Mutating an antibody Fv against a HIT domain-containing protein

The target was a HIT domain-containing protein: MENCIFCKIVKGELPSHKVYEDGNFLAFLSINPESPGHTVVIPKAHYRWVWNVPNAGEYFEIAKKIALALEKAFETDFILSKIIGEEVPHAHIWVYPGESPSQSFGESSKKDFVGNAEKIKRSIESRK

The starting Fv, numbered sequentially along each chain: VH: EVQLVQSGAEVKKPGASVKVSCKASGYDFTGLVTHWVRQAPGQGLEWIGGIVSEDSYAKYRQKFQGRVTMTADTSTSTVYMELSSLRSEDTAVYYCARFIILWLVPATDTNVDVWGQGTLVTVSS VL: DVQVTQSPSSLSASVGDRVTITCRSSQSVSKNSPYYSLSWYLHKPGKAPQLLIYEIDDRASGVPDRFSGSGSGTDFTLTISSLQPEDFATYYCMQRVSMRGTFGQGTKVEIK

Modelled complex:
């Protein structure tokens, strides 16, 4: 869609810190993260809701791949996910490390976008 | 630069309807939420509702549910707010606005609000 | 619906005074939440409202350093460290829950 912010990110018309991309899906860091590595996973094609994505199984496998990468990159097994979607009319899934009494993150670490993206990409690639 | 330009002042009788337009110009932000806010004389700001222009997904404050309808025409980058069954207490200045979007990408102008100039609607006998 | 209460409803102050306005919300707000947010607005008659503070304590583009926001949970404060002639206006806090907004009733700041 011409006016969609996420479609513009897919086309490269708006900047993003991408951590994963394939033929159908793109994952990039949220600019207002809940925690370090807070990732937004979207279909490249424009669908209004997550539930409209025809290859939903593949979509959730990508979200799972991101969750496992975050576990490794940020040394945690507590990963949260949300599907909200009212304000941006392009399907998106959030995946991010959770905070708990035994684990919290500093504000500066949340916004180290370059460093966090690098950790996540290395974690995705290190499946050897 | 995004600007929101609203239709002109209206004078209506009780029981009538009013339809206010809000046209976006500059850049294509019509795919985002357009909000409507009003201020009656001597009163504070009051949120009425909002619409995602791309698919007409809309939410309204409960007090206006059933009397307000928001619609969009993406081909003209215009959003409309229609308020029916007008009463004298609906006399107000009506604003359209795009609020700052906190979790979107760091485009240069995304950390500011955009407001229309306001439309006075007067409801009198 | 979220309830948002401001205090005081009005105040009188002189140029150079420090002004503090408080806002209490029925809904807790945390920093960097995309679902909940808390903002402060300035509104003068005949003009559209102007965003001053978003996300509790972030200053909007072009807003002078004398404006600051603070708070957590349900209690928030706008501070004007040294009131200027152009600052006599009505101030609103606004809480947003996703698309839905709620303004406080406003605080009118008048010249003494």
């Amino acid at each position: 869609m011409e006016n969609c912010i996420f479609c513009k990110i897919v086309k490269g018309e708006l900047p993003s810190h991408k951590v994963y991309e394939d033929g159908n899906f793109l994952a990039f860091l949220s600019i207002n993260p809940e925690s370090p590595g807070h990732t937004v996973v979207i279909p490249k094609a424009h669908y209004r809701w997550v539930w409209n994505v025809p290859n939903a199984g593949e979509y959730f496998e990508i979200a799972k791949k991101i969750a496992l990468a975050l576990e490794k990159a940020f040394e945690t097994d507590f990963i949260l996910s949300k599907i909200i979607g009212e304000e941006v009319p392009h399907a998106h899934i959030w995946v991010y490390p959770g905070e708990s009494p035994s684990q919290s993150f500093g504000e500066s670490s949340k916004k180290d976008f370059v460093g966090n993206a690098e950790k996540i990409k290395r974690s995705i690639e290190s499946r050897k | 630069e995004v600007q929101l330009v609203q239709s002109g002042a209206e004078v209506k009788k009780p029981g009538a309807s009013v339809k206010v337009s809000c046209k976006a110009s500059g850049y294509d932000f019509t795919g985002l939420v357009t909000h409507w806010v009003r201020q009656a004389p001597g009163q504070g700001l009051e949120w009425i509702g909002g619409i995602v222009s791309e698919d007409s997904y809309a939410k309204y404050r409960q007090k206006f549910q059933g009397r307000v309808t928001m619609t969009a025409d993406t081909s003209t980058s215009t959003v409309y707010m229609e308020l029916s069954s007008l009463r004298s207490e609906d006399t107000a200045v009506y604003y359209c606005a795009r609020f700052i979007i906190l979790w979107l990408v760091p485009a240069t102008d995304t950390n500011v609000d955009v407001w229309g100039q306001g439309t006075l609607v007067t409801v009198s006998s | 619906d979220v309830q948002v209460t401001q205090s005081p409803s009005s105040l009188s102050a002189s140029v150079g005074d420090r002004v503090t306005i408080t806002c209490r919300s029925s809904q807790s707000v945390s920093k960097n939440s995309p679902y909940y947010s808390l903002s402060w607005y300035l509104h003068k008659p005949g003009k559209a409202p102007q965003l001053l503070i978003y996300e509790i304590d972030d200053r909007a583009s072009g807003v002078p350093d004398r404006f600051s926001g603070s708070g957590s949970g349900t209690d928030f404060t706008l501070t004007i460290s040294s009131l200027q002639p152009e600052d006599f206006a009505t101030y609103y806090c606004m809480q947003r829950v996703s698309m839905r907004g709620t303004f406080g009733q406003g605080t009118k700041v008048e010249i003494k």

All structures and binding effects described here were computed, and none was measured.

The first variant combined VH E54A, L102Y and L104I, and was predicted to bind about as strongly as the starting design, which stayed the reference. Neither could be placed reliably on the target, so no contacts explained the tie.

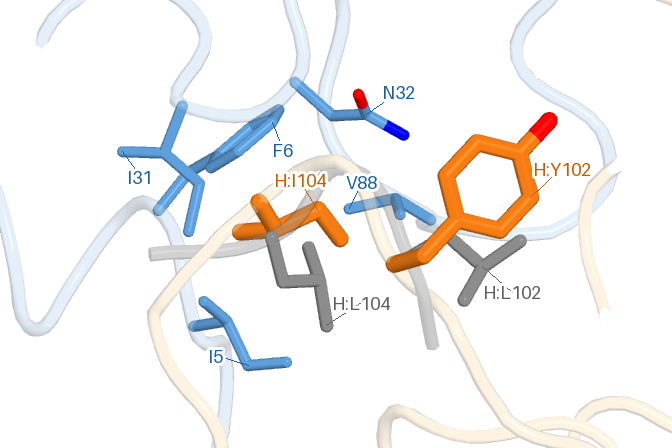
VH L104I and L102Y, with old side chains in gray, new ones in orange, and target Ile5, Phe6, Ile31, Asn32 and Val88 in blue. Here and below, any dashes link polar atoms that lie close in one sampled model; a bond that most other predictions lack is treated as absent in the text.

With VH D55W and Y57N plus VL M99R, predicted affinity was lower than for the reference. There was again no trustworthy pose, and the loss could not be assigned to any one mutation.

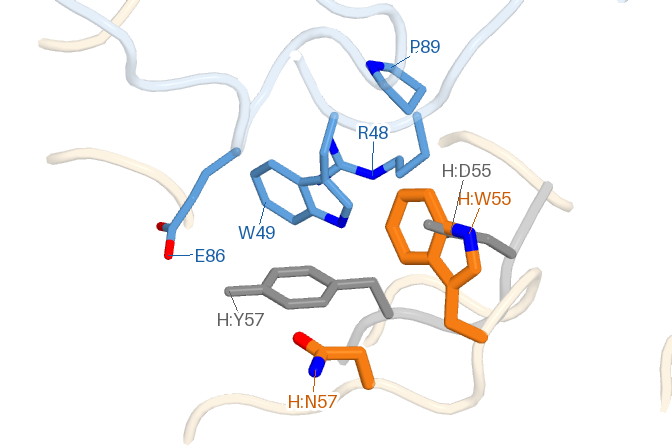
VH D55W and Y57N with target Arg48, Trp49, Glu86 and Pro89.

VL M99N alone was modelled as a likely looser binder. It put a short polar amide in place of a flexible hydrophobic side chain in CDR-L3, but without a reliable pose the cause remained unclear.

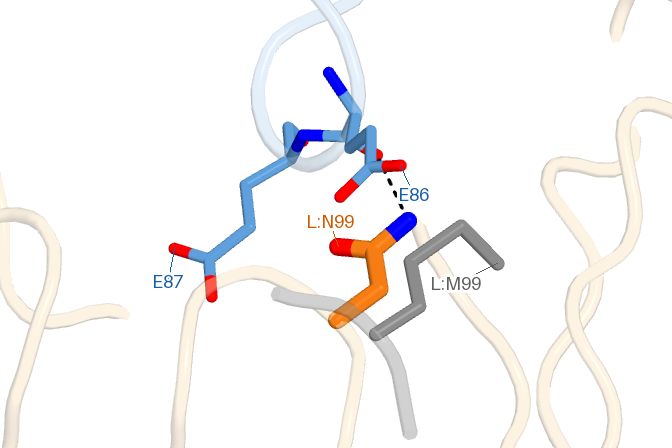
VL M99N with target Glu86 and Glu87.

VL Y35D registered as a predicted affinity gain and became the reference. The Fv now had a credible pose, in which this CDR-L1 aspartate formed a salt bridge with target Lys82 and rested against target Ile84 and Trp94. Pairing a carboxylate with the lysine, a charge interaction that tyrosine could not supply, plausibly helped anchor the loop.

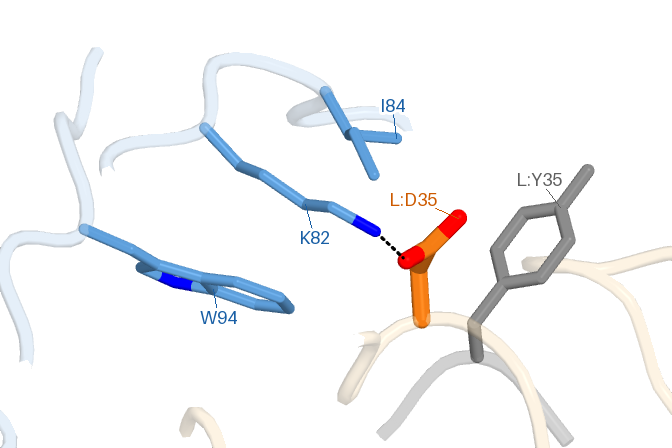
VL Y35D with target Lys82, Ile84 and Trp94.

The VH P106A variant was predicted to bind more weakly than the new reference. The CDR-H3 proline had lain against target Ile9 and Ile31, whereas alanine reached only Ile31. Less hydrophobic contact, and perhaps a floppier loop, could account for the drop.

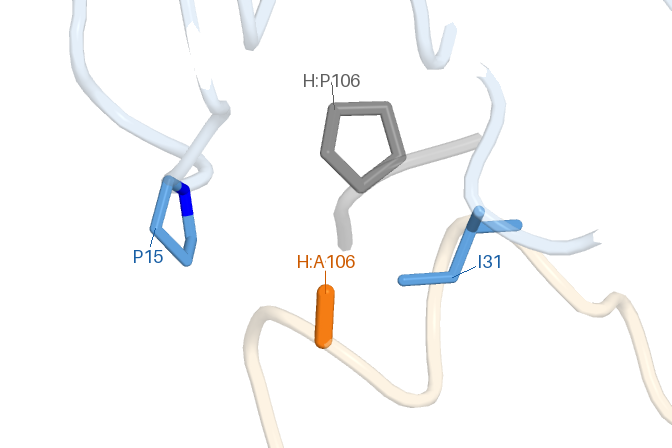
VH P106A with target Pro15 and Ile31, the old binder superimposed on the new pose.

For VH F29S and I100F with VL R96K, computed affinity was higher, and all three were carried forward. Neither VH position made steady contact with the target before or after. In CDR-L3, lysine kept the salt bridge that arginine had made with target Glu87, while VH Val105 lost its packing against target Ile5. These contacts did not explain the gain, and no single mutation could be credited.

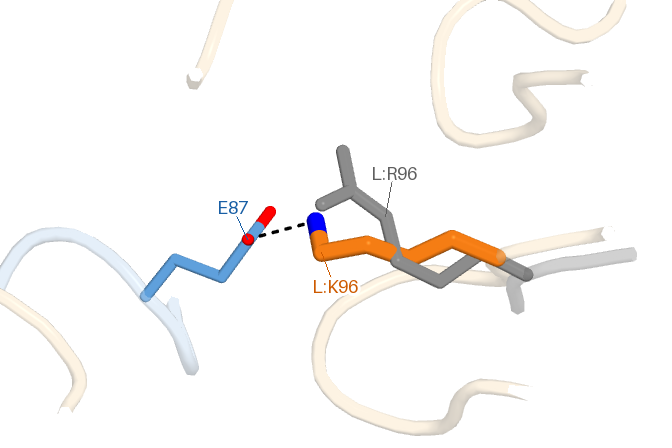
VL R96K with target Glu87.

VH V105Q was modelled as likely on par with the reference and was not kept. Valine had only grazed target Ile31, while the longer glutamine reached from CDR-H3 to pack against both Ile31 and target Pro15. The cost of partly burying a polar amide may have cancelled the added contact.

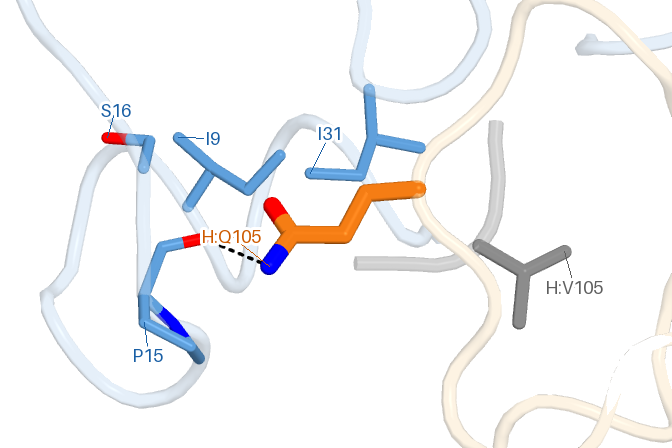
VH V105Q with target Ile9, Pro15, Ser16 and Ile31.

VH L104I with VL S30R and S98H came out as a predicted affinity loss. VH Ile104 still touched target Phe6 and Val88 but lost leucine's contact with Ile5. VL Arg30 formed a salt bridge with target Glu34, which serine had only brushed. VL His98 traded a hydrogen bond to target Glu86 for packing against Ile84, although the VL Met99 backbone picked up a bond to Glu86.

Elsewhere, VL Asn32 lost its packing against target Leu80 and its backbone hydrogen bond to target Tyr96, and VL Lys31 no longer sat near the like charge of target Lys110. The losses apparently outweighed the new salt bridge, but the mutations could not be judged separately.

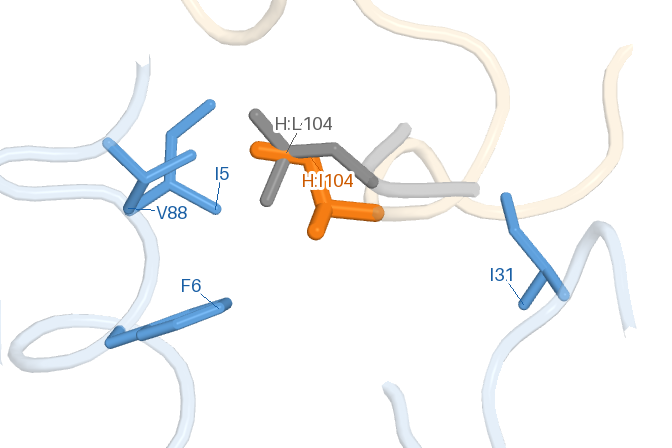
VH L104I with target Ile5, Phe6, Ile31 and Val88.

The VH L102P variant was predicted to bind more strongly and became the reference. Leucine had scarcely reached target Asn32, whereas proline nestled against it and made a hydrogen bond to it through the backbone. VH Glu54 also gained packing against target His46, and VH Thr110 against target Ile5. Because proline restricts backbone rotation, it may have held CDR-H3 in a shape that seated the wider interface better.

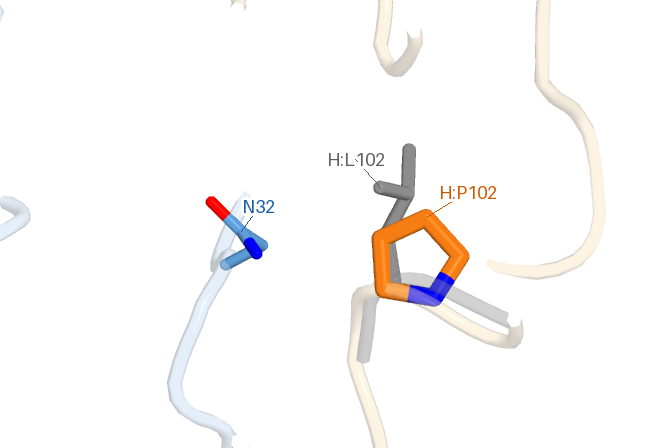
VH L102P with target Asn32.

With VH Y27E, E54W and I101E, predicted affinity was far lower, and no reliable pose remained. In the reference, VH Tyr27 had hydrogen-bonded to target Lys8, VH Glu54 had both bonded to and packed against target His46, and VH Ile101 had leaned on target Glu87. A new carboxylate beside Glu87 or a bulky indole at His46 could each have been disruptive, as could losing the tyrosine, but none was tested alone.

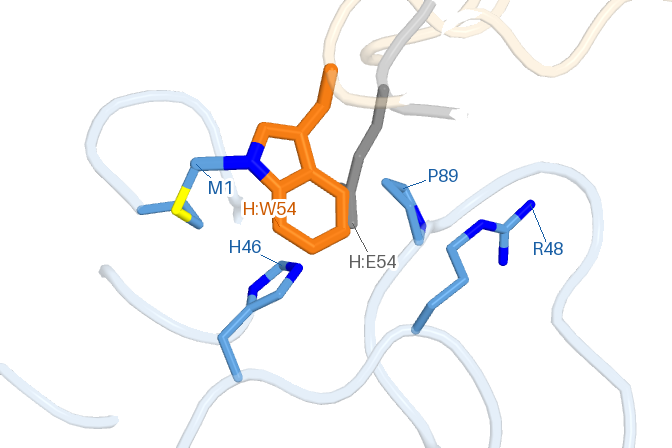
VH E54W with target Met1, His46, Arg48 and Pro89.

VH P102V was modelled as likely looser than the reference. Valine barely met target Asn32, and the packing that VH Glu54 and Thr110 had gained with proline disappeared. VH Trp103 also lost its main-chain hydrogen bond with the backbone of target Ile31. Since leucine and valine both trailed proline, backbone shape seemed to matter more here than hydrophobicity.

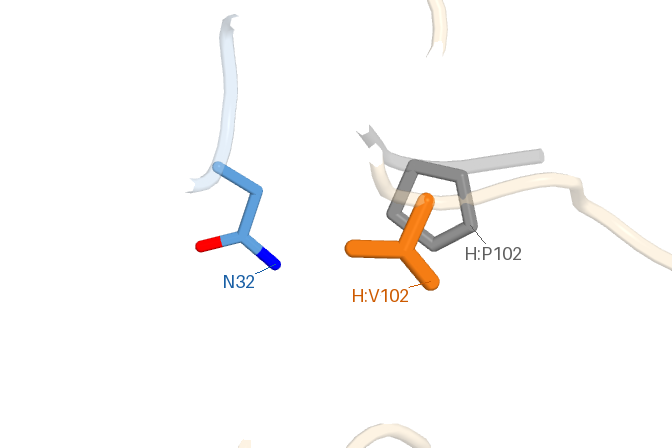
VH P102V with target Asn32.

VL E55D registered as a large predicted affinity loss. The CDR-L2 glutamate had sat near the like charge of target Glu34, and the shorter aspartate instead hydrogen-bonded to target Asn32, which locally looked favorable. However, VH Trp103 lost its backbone bond with target Ile31, and VL Asn32 lost its contacts with target Leu80 and Tyr96. The new bond may have come at the price of shifting both loops.

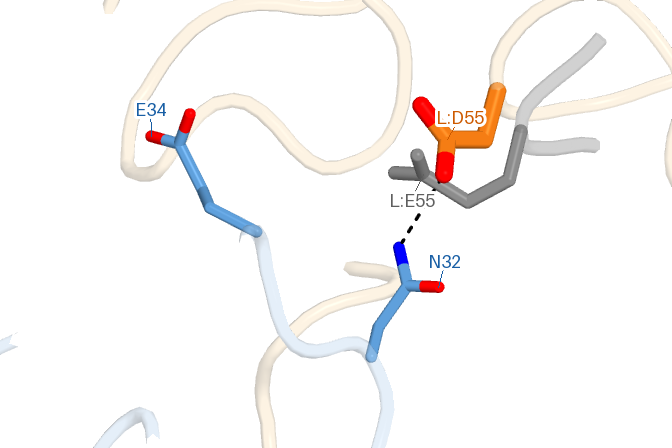
VL E55D with target Asn32 and Glu34.

The VH Y57M variant was predicted to bind far more weakly and could not be placed with confidence. The CDR-H2 tyrosine had packed against target Trp49 and Glu86 and hydrogen-bonded to the latter. Methionine offered neither an aromatic ring nor a hydroxyl, which probably explained the loss.

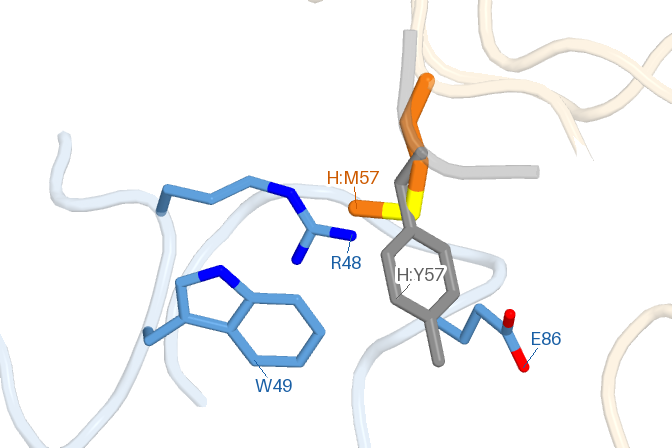
VH Y57M with target Arg48, Trp49 and Glu86.

For VL D35I, computed affinity was far lower. Isoleucine kept contact with target Ile84 but gave up Trp94 and the salt bridge to Lys82. VL Pro34 gained packing against target Ile84, while VH Trp103 lost its backbone bond with target Ile31, and VH Thr110 and VL Asn32 came away from target Ile5 and Leu80, respectively. With tyrosine and isoleucine both inferior to aspartate, the charge pair looked like the important feature.

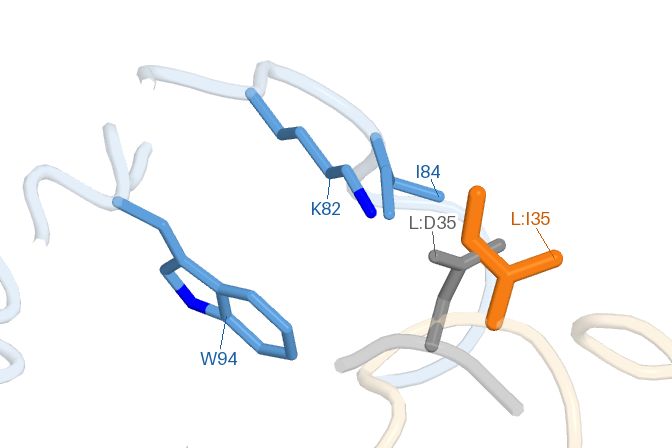
VL D35I with target Lys82, Ile84 and Trp94.

VH V52N, A107G and V112F together came out as a predicted affinity loss. In CDR-H2, Asn52 kept valine's packing against target Pro89 and added a hydrogen bond to the target Glu87 backbone. In CDR-H3, Gly107 newly skimmed target Pro15 and Ile31, and position 112 still made no steady contact. VH Thr30 and Gly31 gained contacts with target Ile5 and Asn3, but VH Glu54 lost its hold on target His46, as did VH Thr110 on Ile5. Those losses may have dominated, though the responsible mutation was not isolated.

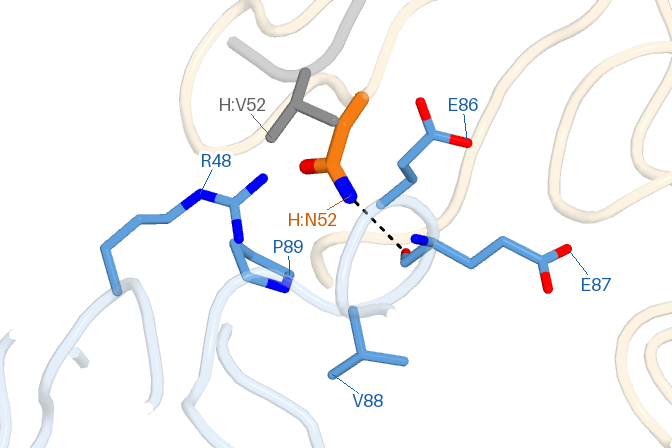
VH V52N with target Arg48, Glu86, Glu87, Val88 and Pro89.

The best design carried VH F29S, I100F and L102P with VL Y35D and R96K. It was predicted to bind far better than the start, with moderate confidence in its modelled interface: VH: EVQLVQSGAEVKKPGASVKVSCKASGYDSTGLVTHWVRQAPGQGLEWIGGIVSEDSYAKYRQKFQGRVTMTADTSTSTVYMELSSLRSEDTAVYYCARFFIPWLVPATDTNVDVWGQGTLVTVSS VL: DVQVTQSPSSLSASVGDRVTITCRSSQSVSKNSPDYSLSWYLHKPGKAPQLLIYEIDDRASGVPDRFSGSGSGTDFTLTISSLQPEDFATYYCMQKVSMRGTFGQGTKVEIK

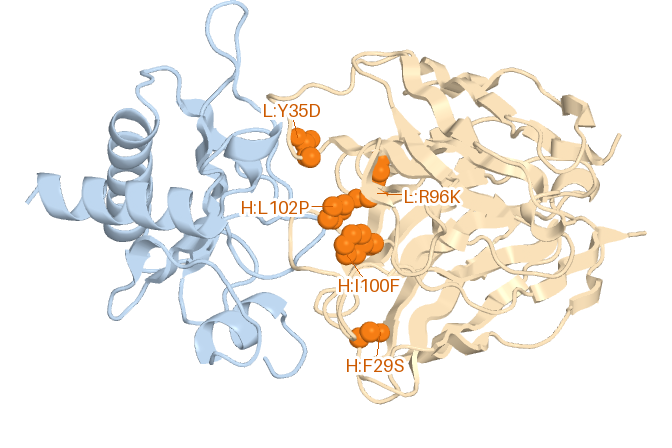
The final complex, with the target in pale blue, the Fv in pale orange and the mutated side chains as orange spheres.

Overall, the predictions favored a hydrophobic CDR-H3 tip surrounded by matched polar contacts. VH Trp103, never itself mutated, lay against target Phe6, Val40, Val88, His92 and Trp94, and VH Leu104 covered target Ile5, Phe6 and Val88. The clearest preferences came from single mutations: aspartate at VL 35 for target Lys82, proline at VH 102 for target Asn32, proline at VH 106 near target Ile31, tyrosine at VH 57 for target Trp49 and Glu86, and glutamate over aspartate at VL 55.

On less direct evidence, the models also favored a positive charge at VL 96 for target Glu87, and acidic side chains at VH 54 and 55 for target His46 and Arg48. VH 105 tolerated valine or glutamine. The predictions argued against removing either proline, the VH 57 tyrosine or the VL 35 charge, and against gaining a local polar bond at the expense of the contacts made by VH Trp103, VH Glu54 or VL Asn32.